# Single replacements in a minibinder against a *Nonlabens spongiae* protein

The starting design was a helical minibinder of 86 residues. Its target was the secretion system C-terminal sorting domain-containing protein from *Nonlabens spongiae*, or possibly one domain of it.

Target sequence: MNISGLQAGDVELTITNLLGQLVIETKEMSGNGQVAISGVNSFKAGIYHVTILQNEQSTSKKIVIK

Starting design: SPLSRRQRRRKRRILRVVYRILRRRLGREAAEEYMEGFAIDLREAVNVAEDIRVIRTLATVVALEEDGEEAAREIREAADELEAEQ

Co-folded model of the target and the binder:
């Protein structure tokens, strides 16, 4: 899974389920405005909240696994 | 550990209320898609505090939709009402 629309540089990614349990916490480097999240195909079914922190700004996305 | 009768009844109410909000605000197709995942996540909650957390986190996710702010507000209000009953 790719996240796009990022600036170049360090990106902090946090993914939690709806209970707030941590699933992924990682730091990545975006060189082309995208970061790949590996391992999403292994997630249990459910809804996940993604927090992307870059340059002291936070944005959120969702992942739905069926 | 099996859920109590009270917990099962509470979860059924939560599912019904949240579905009605999502259906009204986002339409039947989107509501059904959310409910598939929400029901799974809600089933993992083992007490009312976790039920409330799941509802509130769902509202945060729903607010990400282009037209989701009103649905998210109503979902948060449902969580607040449940919390007030405790």
């Amino acid at each position: 899974m790719n996240i796009s629309g990022l600036q170049a540089g360090d990106v902090e990614l946090t993914i939690t389920n709806l209970l707030g349990q941590l699933v992924i916490e990682t730091k990545e480097m975006s060189g082309n405005g995208q970061v790949a999240i590996s391992g999403v195909n292994s997630f249990k079914a459910g809804i996940y909240h993604v927090t992307i922190l870059q340059n002291e700004q936070s944005t959120s996305k969702k992942i739905v696994i069926k | 550990s099996p859920l109590s009768r009270r917990q099962r009844r509470r979860k059924r109410r939560i599912l019904r209320v949240v579905y009605r909000i999502l259906r009204r605000r986002l339409g039947r197709e989107a509501a059904e898609e959310y409910m598939e995942g929400f029901a799974i996540d809600l089933r993992e909650a083992v007490n009312v505090a976790e039920d409330i957390r799941v509802i509130r986190t769902l509202a945060t996710v729903v607010a990400l939709e282009e037209d989701g702010e009103e649905a998210a507000r109503e979902i948060r209000e449902a969580a607040d009402e449940l919390e007030a009953e405790q």

The binder met the target with helices 2 and 3. On helix 2, Y34 hydrogen-bonded to target K62 and D41 to the backbone of target I47. Helix 3 ran from the target's L18 and L19 loop across strands carrying I47, H49 and S60 to K62. All structures and binding effects described here were computed rather than measured. Each mutant was made from the best design so far, called the working design.

## E65R

Binder E65, in a loop after helix 3, formed a salt bridge with target K62. Engineered into the working design, arginine was predicted to loosen binding greatly. The mutant could not be placed reliably on the target, probably because an attractive charge pair had become a repulsive one.

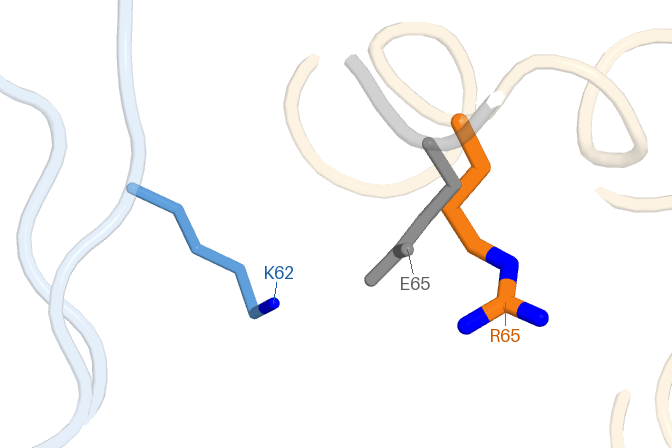
E65R beside target K62, with the old side chain in gray, the new one in orange and the target in blue. Here and below, any dashes link polar atoms that lie close in one sampled model; the text goes by what most predictions agree on, which may be fewer bonds.

## F38W

Binder F38, on helix 2, only grazed target L18 and I47. The tryptophan mutant performed far worse than the working design in the prediction. No trustworthy binding arrangement emerged. The larger ring may have crowded the interface or disturbed the binder's own helix packing.

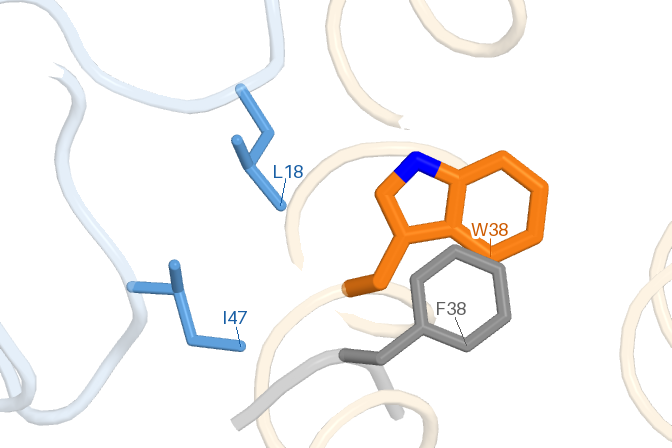
F38W with target L18 and I47.

## V54I

Binder V54, on helix 3, rested against target L18 and L19. With isoleucine there, recognition was expected to continue about unaltered. I54 met the same leucines, suggesting room for an extra carbon. Binder D41 also reached target G46, and binder E44 formed a salt bridge with target K44, without evident benefit. Valine was kept.

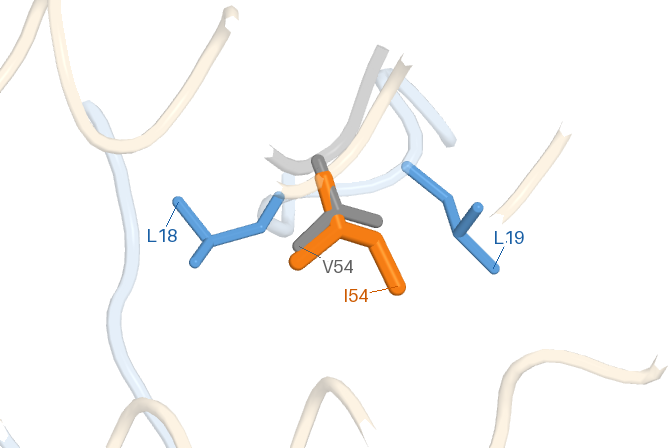
V54I with target L18 and L19.

## G37L

Binder G37, on helix 2, made only marginal contact with target G46 and I47. Putting leucine in its place tightened predicted binding. L37 lay against target G46, I47, V64 and K66, and binder Y34 gained contact with target I47. Leucine probably filled space that glycine had left over the strands, and it may also have steadied the helix. G37L entered the working design.

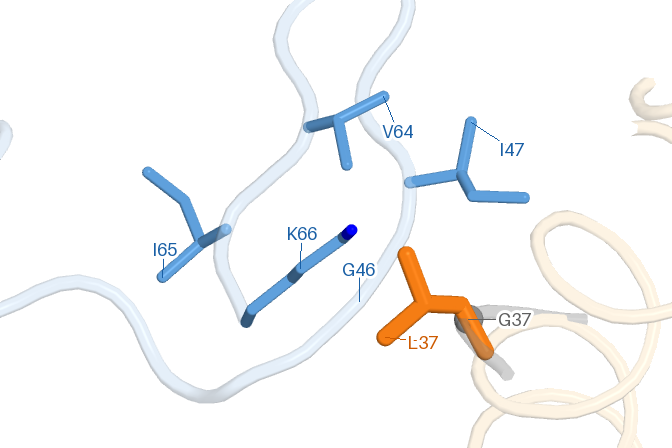
G37L with target G46, I47, V64, I65 and K66.

## E65Q

Binder E65, the salt-bridge partner of target K62, was replaced with glutamine. The mutant fared far worse than the working design in the model, and its position on the target was uncertain. Glutamine has nearly the shape of glutamate but no charge, so this result and E65R together suggested that the negative charge itself mattered.

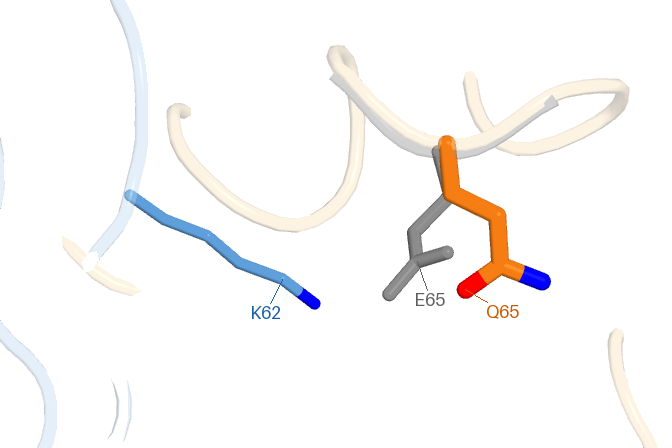
E65Q laid onto the earlier design's pose, with target K62.

## D41Q

Binder D41, on helix 2, touched target L18 and hydrogen-bonded to the backbone of target I47. With glutamine, recognition was predicted to improve. Q41 kept both interactions and added packing against target G46 and I47, probably through its longer reach. Binder L37 traded target V64 for A45, and binder L58 lost contact with target L18. D41Q was carried forward alongside G37L.

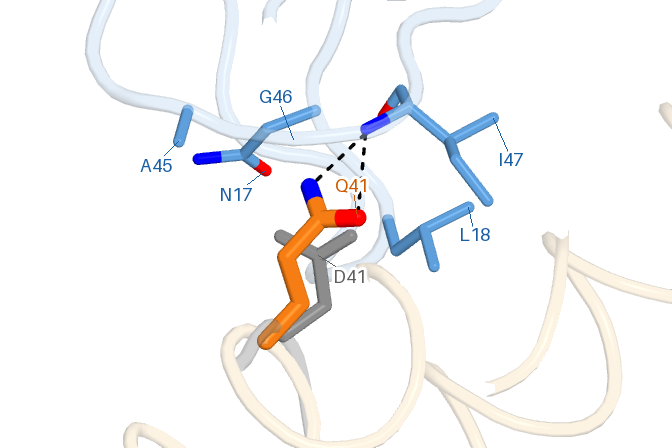
D41Q with target N17, L18, A45, G46 and I47.

## Q41Y

Binder Q41, nestled against target L18, G46 and I47, was replaced with tyrosine. This sharply loosened modelled binding. Y41 touched target N17, L18, L19 and G46 but lost both the packing and the backbone hydrogen bond at target I47. The bulky ring apparently could not stand in for the amide.

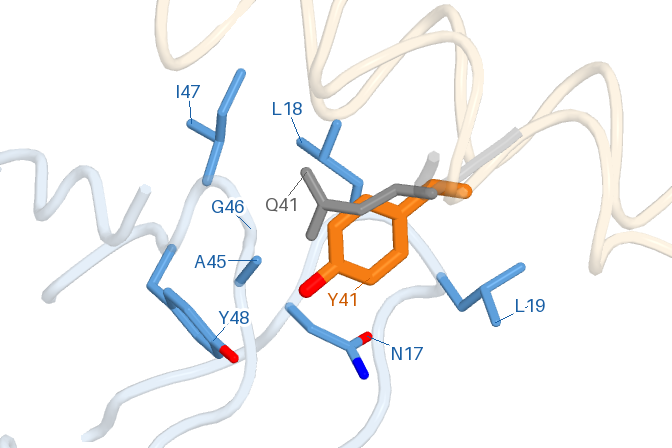
Q41Y with target N17 to L19 and A45 to Y48.

## D51E

Binder D51, on helix 3, had no consistent target contact. The glutamate mutant was computed to perform on par with the working design. E51 likewise found no partner, which fitted the result. Binder L58 regained contact with target L18, but the replacement was not kept.

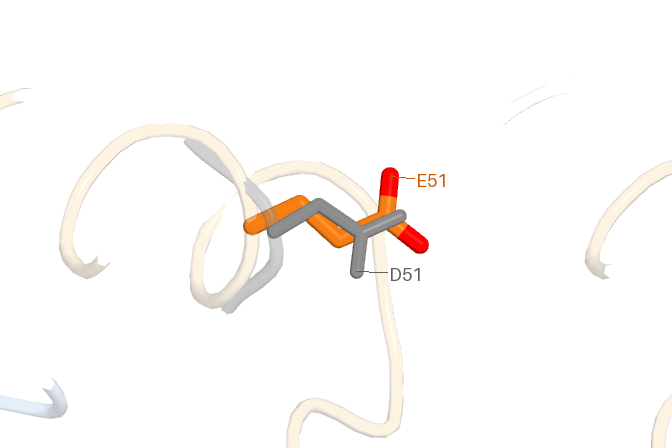
D51E, with no target residue near enough to draw.

## V61I

Binder V61, on helix 3, sat against target I47, H49 and K62. With isoleucine, predicted recognition stayed much the same. I61 touched the same residues, so this patch seemed to accept a slightly larger hydrophobic group without rewarding it. Valine stayed.

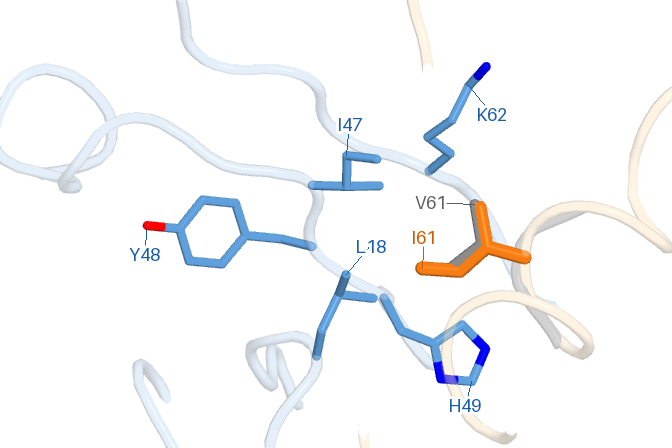
V61I with target L18, I47, Y48, H49 and K62.

## K11L

Binder K11, on helix 1, made no lasting contact with the target. Replacing it with leucine preserved predicted binding. L11 did not engage the target either, so the lost charge was probably too remote to matter. Lysine was retained.

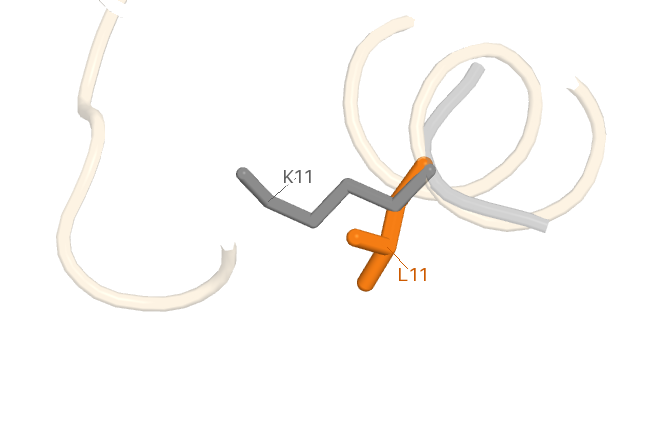
K11L, with no target residue close enough to show.

## E44Q

Binder E44, on helix 2, brushed target L19 and K44. The glutamine mutant roughly matched the working design in the prediction. Q44 settled against target L19 without a clear gain and was not adopted. Unlike the charge at binder position 65, this one appeared dispensable.

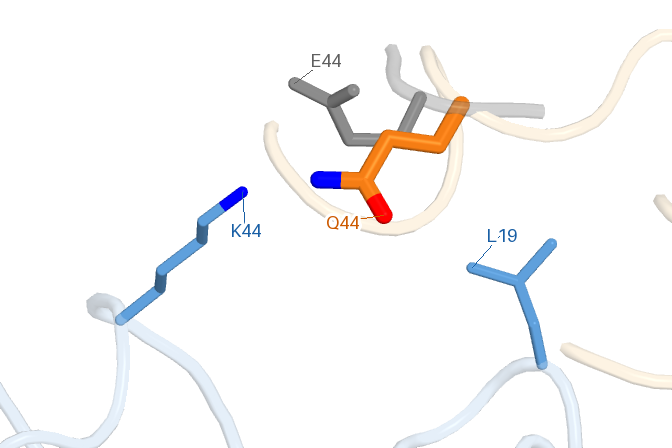
E44Q with target L19 and K44.

## T60S

Binder T60, on helix 3, leaned on target H49. With serine, recognition was expected to remain about the same. Lacking the methyl group, S60 scarcely reached the histidine, which suggested that this contact contributed little. The working design kept threonine.

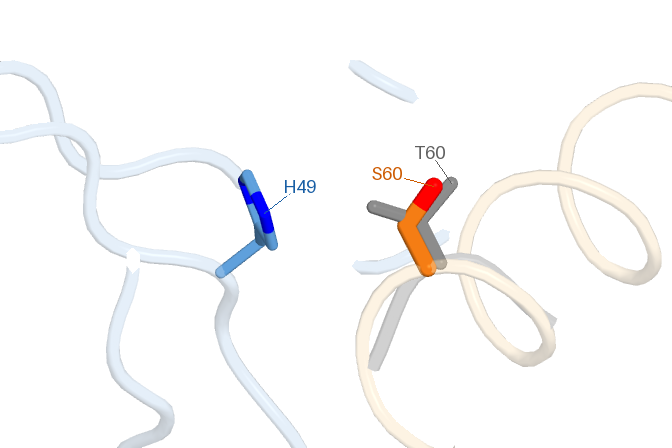
T60S with target H49.

## I40M

Binder I40, on helix 2, only skimmed target A45 in the working design. Introducing methionine left modelled binding essentially unchanged. M40 made fuller contact with that alanine, but so small a side chain probably offered little surface to bury. Isoleucine remained.

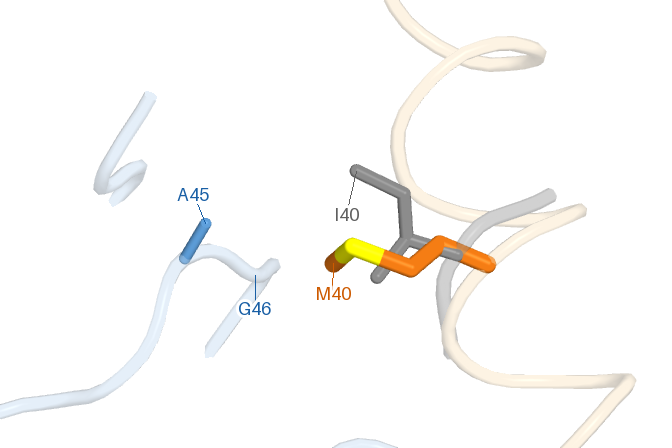
I40M with target A45 and G46.

## E50Y

Binder E50, on helix 3, lay against target L19. The tyrosine mutant was predicted to perform about as well as the working design. Y50 hardly touched that leucine, while binder E44 gained contact with it, perhaps compensating. The replacement was not carried forward.

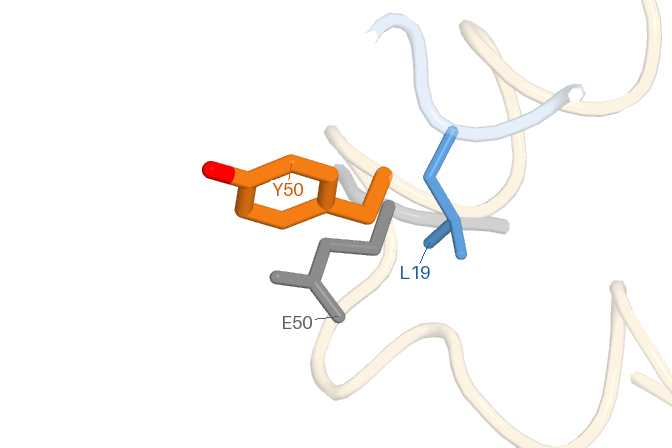
E50Y with target L19.

## L64K

Binder L64, at the end of helix 3, covered target S60, K61 and K62. With lysine there, recognition was predicted to deteriorate severely. K64 retained only a faint contact with target S60. The replacement likely gave up hydrophobic packing while bringing a positive charge close to the target's lysines.

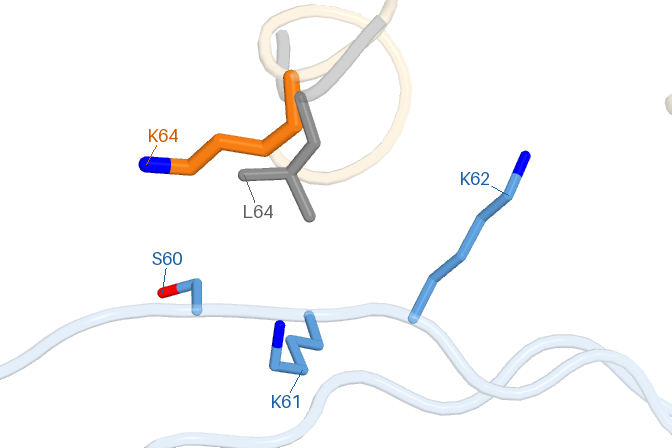
L64K with target S60, K61 and K62.

## V61T

Binder V61, seated on target I47, H49 and K62, was replaced with threonine. This greatly weakened computed binding. T61 still met target I47 and H49 but lost K62, while binder L58 regained target L18. Threonine is close to valine in size, and isoleucine had been tolerated, so the likely cost was placing a hydroxyl where a nonpolar group fitted.

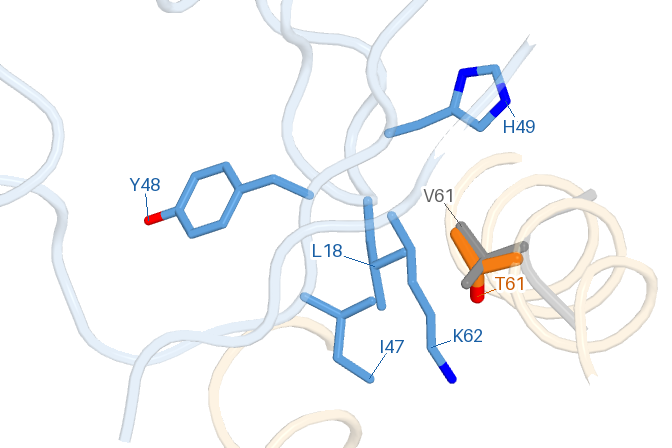
V61T with target L18, I47, Y48, H49 and K62.

## Q41M

Binder Q41, which touched target L18, G46 and I47 and bonded to the I47 backbone, was replaced with methionine. The mutant performed worse than the working design in the model. M41 contacted target N17, L18 and L19 and no longer held the strand. Methionine could not supply the amide's hydrogen bond, though its flexibility may explain why it cost less than tyrosine.

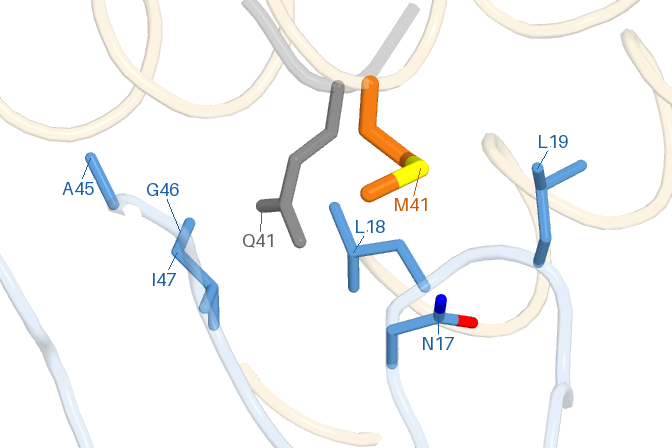
Q41M with target N17 to L19 and A45 to I47.

## V54W

Binder V54, in contact with target L18 and L19, was replaced with tryptophan. Recognition was expected to deteriorate greatly, and the model gave no dependable placement. A site that accepted valine and isoleucine probably lacked room for an indole ring.

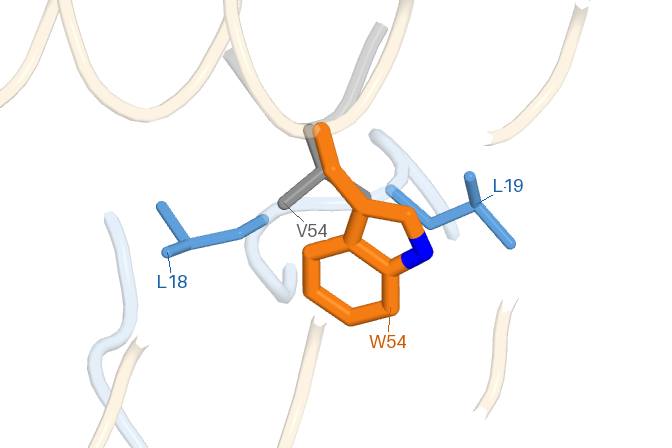
V54W with target L18 and L19.

## Q41L

Binder Q41, spanning target L18, G46 and I47, was replaced with leucine. This loosened predicted binding by a wide margin. With no reliable complex, contacts could not explain the loss. Leucine's side chain cannot hydrogen-bond, however, and the tyrosine and methionine mutants had also pointed to a need for the bond to target I47.

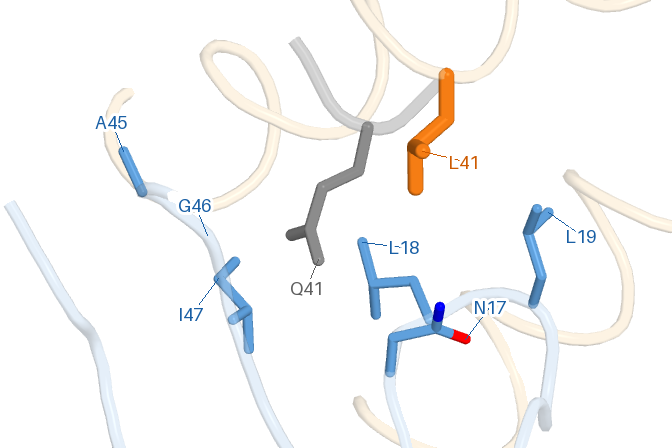
Q41L with target N17 to L19 and A45 to I47.

## The final design: G37L and D41Q

The best design overall carried G37L and D41Q. It was predicted to bind far better than the starting design, and its interface was modelled with confidence.

Final design: SPLSRRQRRRKRRILRVVYRILRRRLGREAAEEYMELFAIQLREAVNVAEDIRVIRTLATVVALEEDGEEAAREIREAADELEAEQ

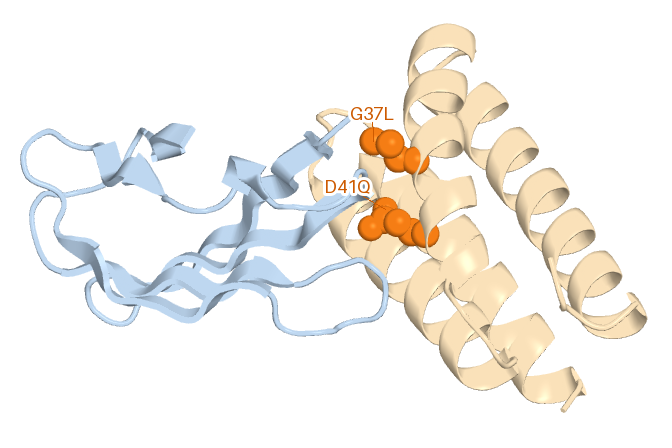
The whole final complex, with the target in pale blue, the binder in pale orange and the side chains from G37L and D41Q as orange spheres.

## What the target wants from a binder

On binder helix 2, the predictions favored leucine over glycine at position 37, covering target A45, G46 and I47. At position 41 they favored a polar side chain able to hydrogen-bond to the backbone of target I47, with glutamine ahead of aspartate.

Along helix 3, they favored valine or isoleucine at position 54 against target L18 and L19, and again at position 61 against target I47, H49 and K62. The target's lysine-bearing strand was best met by leucine at binder position 64 and negatively charged glutamate at 65. Binder Y34 and T57 also supplied hydrogen bonds, and R53 touched target L19, but these were never varied. Binder positions 11, 40, 44, 50, 51 and 60 each tolerated the one replacement tried.

The predictions argued against tryptophan at binder positions 38 and 54, a polar group at 61, a positive charge at 64, a neutral or reversed charge at 65, and side chains at 41 that gave up the backbone hydrogen bond.